Client: The target is a DUF3887 domain-containing protein from Eubacteriales, and the binder is a 91-residue minibinder.
Target sequence: MKKAAAALLCAALLLTAACSSQAFEFDEDAAVSAAKDVIDLVYVLDFDAIYGLFREDVRELVTAESLEAAIAPIMDQSGAFVEHKKAQAVAHNDKQFGEIIIVGVQTKYENETLTYTISFDRDFNLVGLYIQ
Starting design: MELLPIGIFNRKGGKKITALAALKKGDKKFPVRATFEDVDVDSLKELSSDEQIDFLEKKIKEKIKKGEELKEFNEKNNEEFKKLVEEVKKE

Computed backbone of the complex, before any changes:
């Protein structure tokens, strides 16, 4: 039974640290770079910019205010940015969002290391953003 | 009703989860922000993706049945959202 949004699958893939077979070909270096750019926007709390990166259909389901409410408290406790660490990407066919690239990035801050799961379509429009 | 997550936000060792999601019914999607304060985040991570979605759906339905407010962002669907809320309360 497949209820899961594709974005939750990325947390499991990061934990395995192994690339599985890809649903389609994609530029992994470009996907990882795009994900790090999103994470950099999170650090500077530019939720208007992040909102603008969402695919148009997803922009109807979030606001800059809702992103701020969910994310800013985490950044308040993380401390200064140190570095982006491990990153991996996989291609997935999602029932709801179509062909998506799921990127996992570990980012180290002064007080903790966070795992980001960031989903894009093939044109690098944002369809999901997860922090744990 | 089906849950479509857009983002889930928590910290390692924490007990708070915030979800940005849509509640789907048919062709309609109702954006919500839901926060849960007493969730064992580490235990949730041990679940499969399907199980995590099922858990969040259950928590959102419990919040609705208790009459707790969900932030709804798409005002053009207010009457349809009210119908969905009443259907969930009757479950």
């Amino acid at each position: 039974m497949k209820k899961a949004a594709a974005a939750l699958l990325c947390a499991a893939l990061l934990l395995t640290a192994a690339c599985s077979s890809q649903a389609f070909e994609f530029d992994e270096d470009a996907a990882v770079s795009a994900a790090k750019d999103v994470i950099d926007l999170v650090y500077v709390l530019d939720f208007d910019a992040i909102y603008g990166l969402f695919r148009e259909d997803v922009r109807e389901l979030v606001t800059a205010e809702s992103l701020e409410a969910a994310i800013a408290p985490i950044m308040d406790q993380s401390g200064a940015f140190v570095e982006h660490k491990k990153a991996q990407a996989v291609a997935h066919n999602d029932k709801q969002f179509g062909e998506i690239i799921i990127v996992g990035v570990q980012t180290k801050y002064e007080n903790e290391t966070l795992t980001y799961t960031i989903s894009f379509d093939r044109d690098f429009n944002l369809v999901g953003l997860y922090i744990q | 009703m089906e849950l479509l997550p857009i983002g889930i936000f928590n910290r390692k060792g924490g007990k708070k989860i915030t979800a940005l999601a849509a509640l789907k019914k048919g062709d309609k999607k109702f954006p919500v922000r839901a926060t849960f304060e007493d969730v064992d985040v580490d235990s949730l991570k041990e679940l499969s993706s399907d199980e995590q979605i099922d858990f969040l759906e259950k928590k959102i339905k419990e919040k609705i049945k208790k009459g707790e407010e969900l932030k709804e962002f798409n005002e053009k669907n207010n009457e349809e959202f009210k119908k969905l809320v009443e259907e969930v309360k009757k479950e």
How does the starting design sit?

Consultant: Its first strand runs beside the target's strand at V127 to Q132, with backbone pairing from I6 to the target's L129 and from I8 and N10 to I131. The side chains of I6 and F9 reach apolar target residues: F54, V58, L61 and V62 for I6, and A70, I71, L129 and I131 for F9. Strands 2 and 3 lie over the target's helices near L61, S66 and A70, while binder helix 2 meets the target's first residues, K3 to L9. Everything here, shapes and verdicts alike, is computed from modelled interfaces, not measured. A swap joins the parent only if it comes out ahead.

Client: The first trial is A to F at position 22. What does A22 do?

Consultant: A22 is in binder strand 2, its small side chain against the target's L61. The swap scores far below the parent. The model gives F22 no dependable placement, so no new contacts can be read. The likely problem is size: a phenyl ring needs much more room than a methyl group.

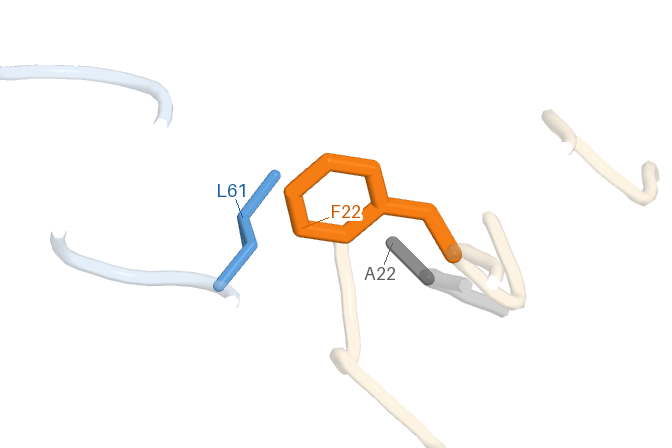
Close-up of A22F laid onto the earlier design's pose, with the old side chain gray, the new one orange and the target's L61 blue. In every panel, a dashed line is a polar contact in that particular model; the description keeps to bonds found in a majority of the models.

Client: Next, E to P at position 57.

Consultant: E57 sits on helix 2 and forms a salt bridge with the target's K3. Predicted affinity decreases sharply with proline. P57 holds no lasting target contact, the pose shifts, and two neighbors lose contacts: K45 with the target's Q132, and D50 with the backbone of K3. Proline has no charge to offer K3 and fits poorly within a helix, which probably explains much of this.

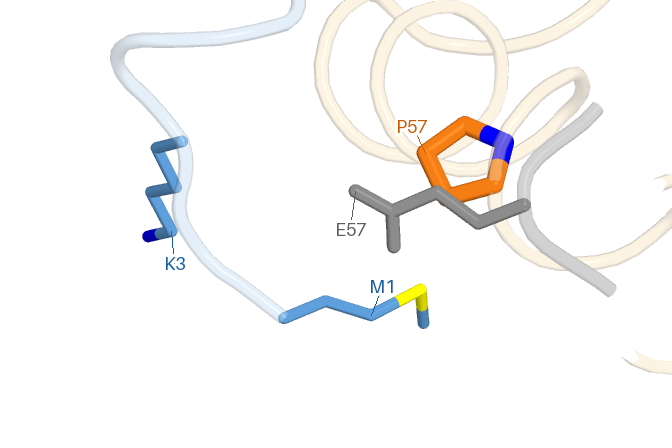
Close-up of E57P, with the target's M1 and K3.

Client: Then three swaps together: P to H at position 5, K to R at 24 and K to H at 29.

Consultant: P5 packs against the target's A5, and its backbone hydrogen-bonds to Y130. K24 hydrogen-bonds to the target's Q96, and K29 lies on L61. The trio is predicted to be strongly deleterious. None of the new side chains gets a trustworthy position, so the contacts can't say which swap matters most.

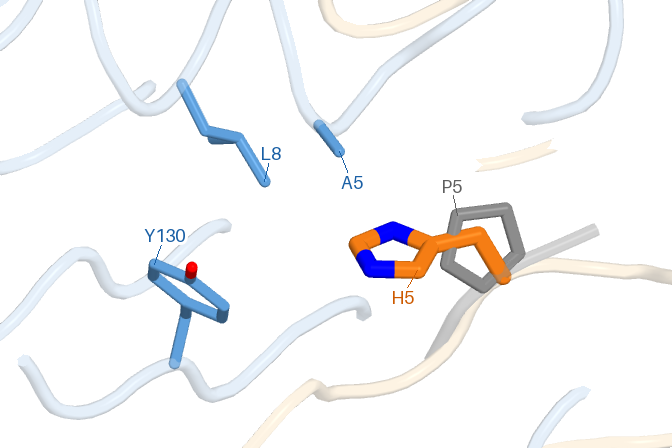
Close-up of P5H, with the target's A5, L8 and Y130.

Client: Another trio: N to D at position 10, A to P at 22 and I to N at 53.

Consultant: N10 pairs through its backbone with the target's I131 and packs on Q132. A22 touches L61, and I53, on helix 2, packs on A4 and L8. The combination comes out far behind in the prediction, again without a reliable placement for the new residues. Polar asparagine is probably a poor match for A4 and L8, but its share of the loss can't be separated.

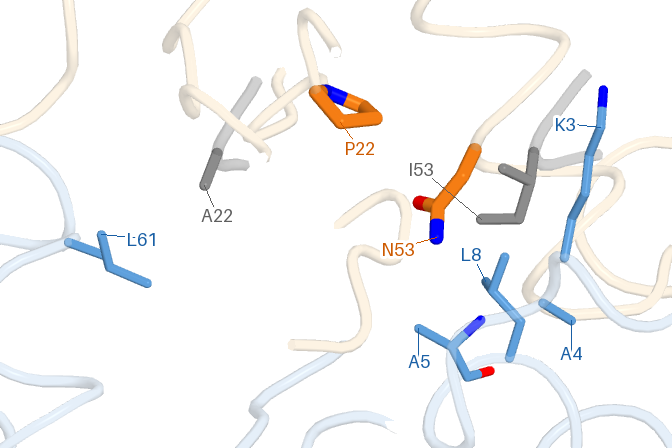
Close-up of I53N and A22P laid onto the earlier design's pose, with the target's K3, A4, A5, L8 and L61.

Client: Now G to Y at position 7, K to Y at 24 and D to Q at 54.

Consultant: G7, in strand 1, only grazes the target's L129 and Y130. K24 hydrogen-bonds to Q96, and D54 makes a salt bridge with K3. Together the swaps are predicted to be severely damaging, and the new contacts are too uncertain to read. Glutamine is uncharged, so losing the attraction to K3 may contribute, alongside the added bulk at position 7.

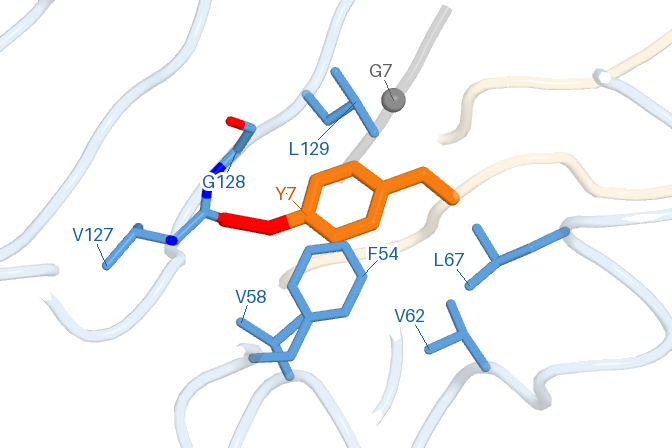
Close-up of G7Y, with the target's F54, V58, V62, L67, V127, G128 and L129.

Client: F to E at position 9, on its own?

Consultant: F9 packs its ring on the target's A70, I71, L129 and I131. With glutamate there, the design scores far below the parent, and E9 has no dependable pose. The inference is simple: a negative charge is badly suited to such apolar surroundings.

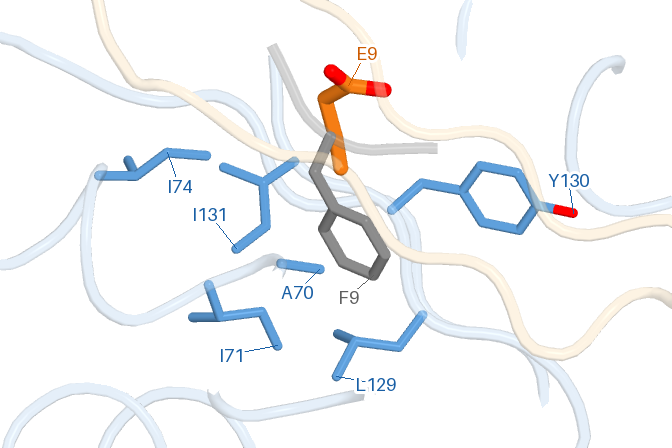
Close-up of F9E laid onto the earlier design's pose, with the target's A70, I71, I74, L129, Y130 and I131.

Client: And N to Y at position 10, also alone?

Consultant: N10 is in the loop after strand 1, paired by backbone with the target's I131 and packed on Q132. This swap comes out ahead in the prediction, by a plain margin. Y10 keeps both contacts and adds a hydrogen bond to Q132, while K45 lets go of Q132. Tyrosine's larger surface and its hydroxyl may both suit this polar neighbor. Y10 is now part of the parent.

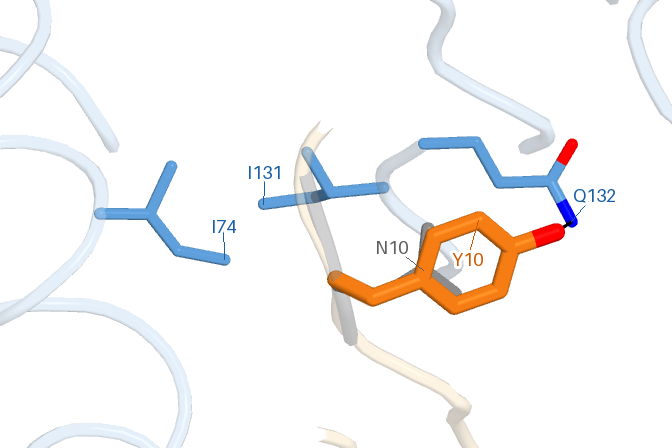
Close-up of N10Y, with the target's I74, I131 and Q132.

Client: On that parent, R to G at position 11, R to K at 33 and E to P at 69.

Consultant: R11 packs on the target's I74 and Q77, hydrogen-bonds to Q77 and forms a salt bridge with E112. R33 packs on S66 and A69, and E69 touches nothing on the target. Predicted affinity decreases, plainly though not drastically. G11 and P69 make no lasting contact, K33 merely skims S66 and A69, and Y10 loses its hydrogen bond to Q132. Glycine has no side chain to replace arginine's contacts, but the trio doesn't show whether that drives the loss.

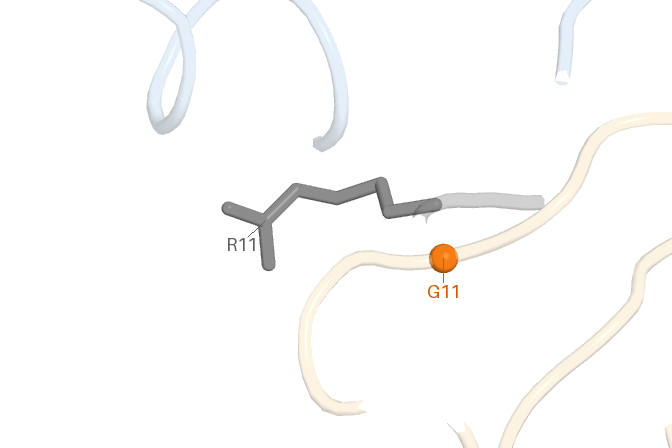
Close-up of R11G with the old binder laid onto the new pose, where no target residue is close enough to be drawn.

Client: R to Q at position 11, A to E at 22 and P to Q at 31?

Consultant: R11 has the contacts just described, and A22 and P31 both rest on the target's L61. The trio is predicted to be highly deleterious, and the model doesn't settle on positions for the new side chains. Glutamate would bring a charge toward apolar L61, a likely contributor, though the swaps can't be told apart.

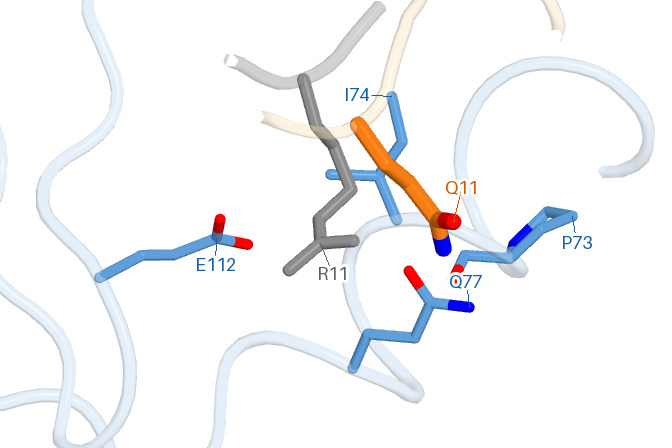
Close-up of R11Q laid onto the earlier design's pose, with the target's P73, I74, Q77 and E112.

Client: P to F at position 5, I to H at 6 and S to M at 49.

Consultant: P5 packs on the target's Y130 and hydrogen-bonds to it through its backbone. I6 sits among F54, V58, L61 and V62, and S49 packs on A5 and L8 while its side chain hydrogen-bonds to the backbone of L8. The design scores far below the parent. F5 keeps only the backbone bond. H6 keeps its pairing with L129 but loses F54 and V62, gaining F97. M49 keeps only the packing on L8. Histidine is more polar than isoleucine, so it probably suits that apolar patch less, but the blame may be shared.

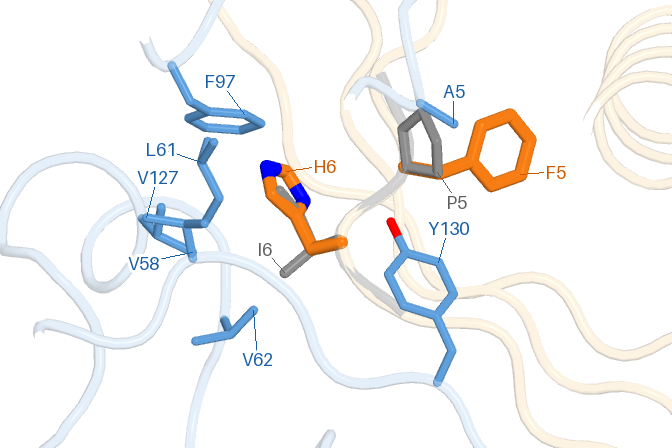
Close-up of I6H and P5F, with the target's A5, V58, L61, V62, F97, V127 and Y130.

Client: R to I at position 33, alone.

Consultant: R33, in strand 3, packs on the target's S66 and A69. The swap falls far behind in the prediction. I33 packs on A69 and A70 instead, while Y10 loses its hydrogen bond to Q132 and R11 loses I74 and its hydrogen bond to Q77. Those losses may matter, but the contacts don't fully explain so large a drop.

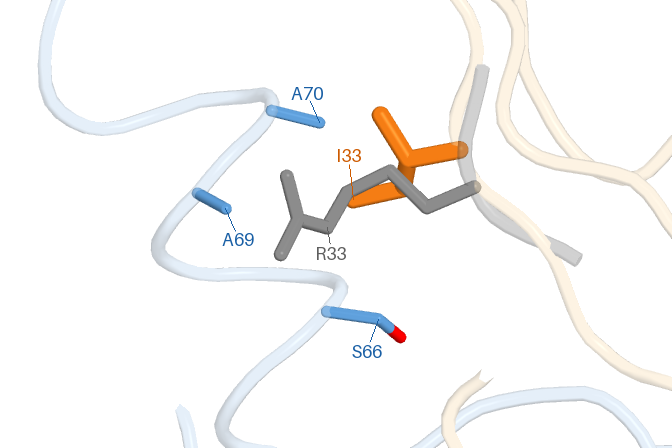
Close-up of R33I, with the target's S66, A69 and A70.

Client: E to D at position 2?

Consultant: E2 begins strand 1 and has no steady target contact. The swap is predicted to be neutral, so it isn't carried forward. D2 makes no contact either, and I53 loses its touch on K3. Both residues are acidic and away from the target, which fits the small effect.

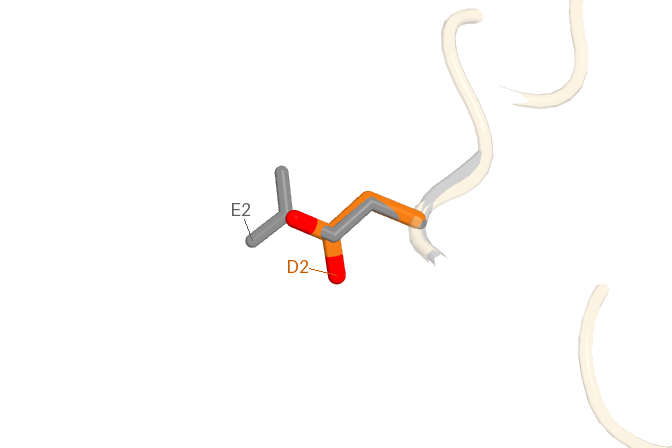
Close-up of E2D, where no target residue is close enough to be drawn.

Client: E to V at position 72?

Consultant: E72 lies in a loop, also clear of the target. Valine is predicted to be tolerated, with no real change, and the parent stays as it is. V72 touches nothing, though neighboring F73 gains contacts with the target's L61, V62 and T63. Why those bring no predicted benefit is unclear.

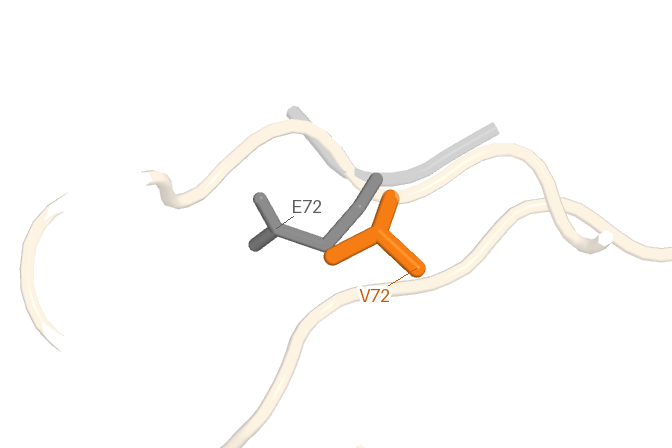
Close-up of E72V, where no target residue is close enough to be drawn.

Client: I to K at position 6, alone.

Consultant: I6 packs on the target's F54, V58, L61 and V62 and pairs by backbone with L129. Predicted affinity decreases heavily, and K6 has no reliable placement. Lysine's positive charge is probably unwelcome among those apolar side chains.

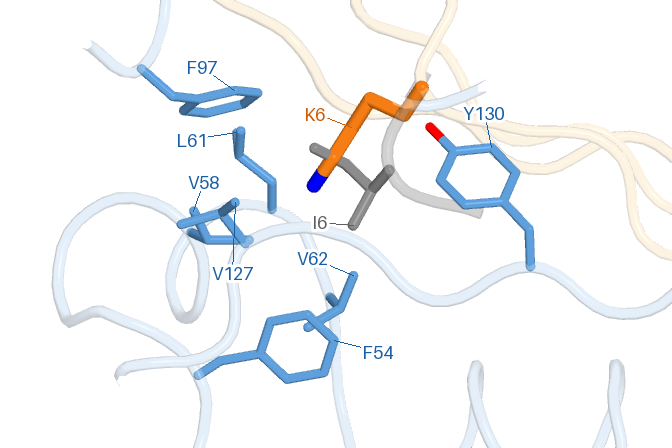
Close-up of I6K laid onto the earlier design's pose, with the target's F54, V58, L61, V62, F97, V127 and Y130.

Client: E to D at position 2 again, now with R to M at 33 and F to L at 73.

Consultant: E2 is free of the target, R33 packs on S66 and A69, and F73 packs on S66. The trio is predicted to be beneficial, a plain gain. M33 and L73 keep the old contacts, and D2 still has none. Since E2D is neutral alone, the gain more likely comes from position 33, 73 or both, but the contacts don't show how. The parent now carries D2, M33 and L73 along with Y10.

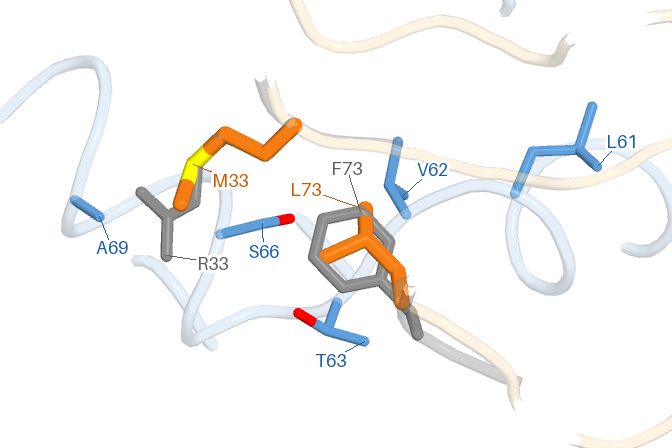
Close-up of F73L and R33M, with the target's L61, V62, T63, S66 and A69.

Client: I to V at position 8, F to H at 9 and L to M at 73?

Consultant: I8 packs on the target's Y130 and pairs by backbone with I131. F9 has its four apolar neighbors, and L73 rests on S66. The trio is predicted to be very damaging, with no dependable positions for the new residues. Histidine's more polar ring is a plausible culprit at position 9, though the others aren't cleared.

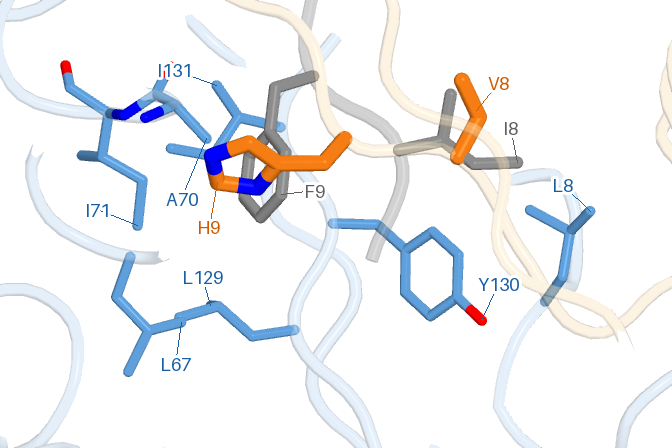
Close-up of F9H and I8V laid onto the earlier design's pose, with the target's L8, L67, A70, I71, L129, Y130 and I131.

Client: Y to A at position 10, R to G at 11 and D to K at 50.

Consultant: Y10 pairs with the target's I131 and packs on Q132. R11 engages I74, Q77 and E112, and D50's side chain hydrogen-bonds to the backbone of K3 and A4. The result is level with the parent, which doesn't change. A10 keeps the backbone pairing, G11 barely reaches I74, and K50 has no steady contact. Q52 gains contacts with L8 and L9, which may offset some of the loss.

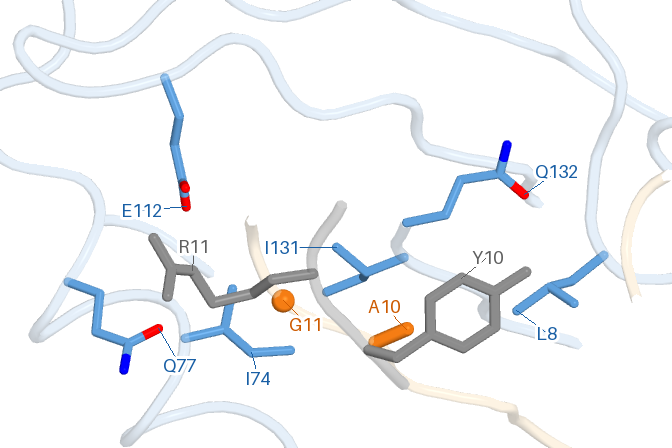
Close-up of Y10A and R11G, with the target's L8, I74, Q77, E112, I131 and Q132.

Client: R to K at position 11, T to I at 18 and D to L at 50?

Consultant: R11 and D50 hold the contacts just given, and T18 packs on the target's A70. The trio is predicted to be neutral and isn't adopted. K11 keeps Q77 and the salt bridge with E112, I18 stays on A70, and L50 loses its contacts. Lysine's positive charge likely helps preserve the link to E112.

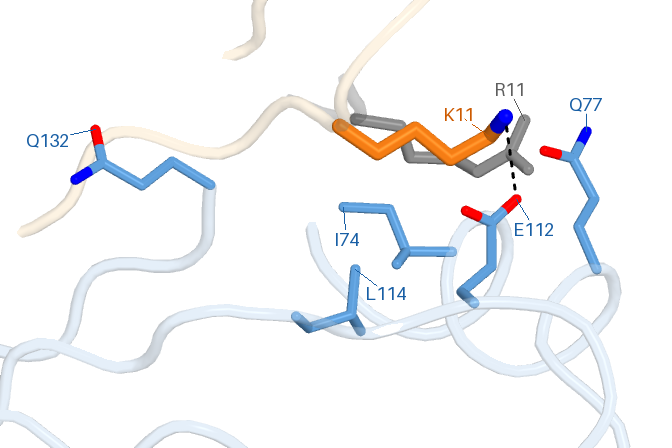
Close-up of R11K, with the target's I74, Q77, E112, L114 and Q132.

Client: L to F at position 4, R to F at 11 and L to Y at 20.

Consultant: L4 packs on the target's Q96 and F97, R11 spans I74, Q77 and E112, and L20 packs on S66, L67 and A70. The combination scores far below the parent, and the new side chains can't be placed with confidence. Larger rings may not fit where the leucines sit, but the trio leaves that open.

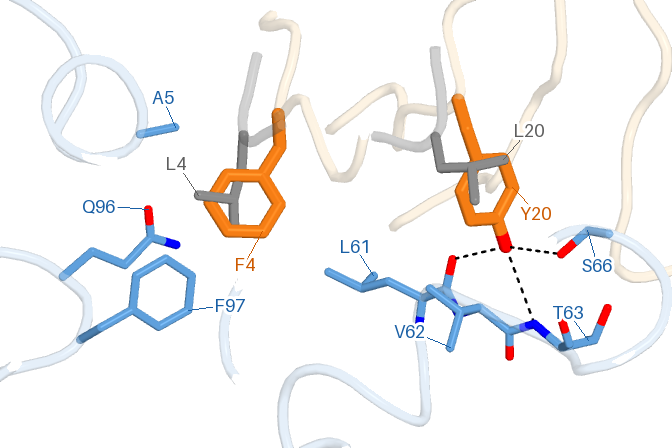
Close-up of L20Y and L4F, with the target's A5, L61, V62, T63, S66, Q96 and F97.

Client: That is the last trial. Which design is best overall?

Consultant: The parent with D2, Y10, M33 and L73, which is predicted to score far above the starting design.
Final design: MDLLPIGIFYRKGGKKITALAALKKGDKKFPVMATFEDVDVDSLKELSSDEQIDFLEKKIKEKIKKGEELKELNEKNNEEFKKLVEEVKKE

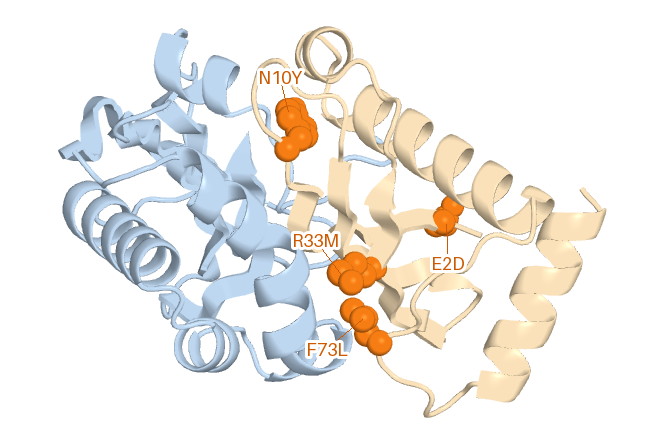
The whole final complex, target pale blue and binder pale orange, with the side chains that differ from the start as orange spheres.

Client: What does this target want from a binder?

Consultant: The predictions favor an apolar first strand that pairs with the target's strand at L129 and I131. Position 6 needs an aliphatic side chain and position 9 an aromatic, apolar one; a charge at either is heavily penalized alone, and histidine appears only in losing combinations. Position 22 favors something small against L61: phenylalanine fails alone, and proline and glutamate fail in company.

On helix 2, keep glutamate at 57 for K3 and avoid proline there. Acidic D54 also faces K3, but its loss was only tried alongside others. D50 looks more replaceable, since lysine and leucine both pass in neutral trios.

At position 10, tyrosine gains over asparagine, yet alanine is tolerated in a later trio, so the ring may not be essential. Position 11 is similarly open: lysine and glycine each appear in a neutral trio, though glycine also appears in a losing one. At 33, methionine belongs to a winning trio while isoleucine alone does badly, so being apolar isn't enough. Leucine at 73 shares that win, without separate proof. Positions 2 and 72, away from the target, offer little to gain from the swaps tried.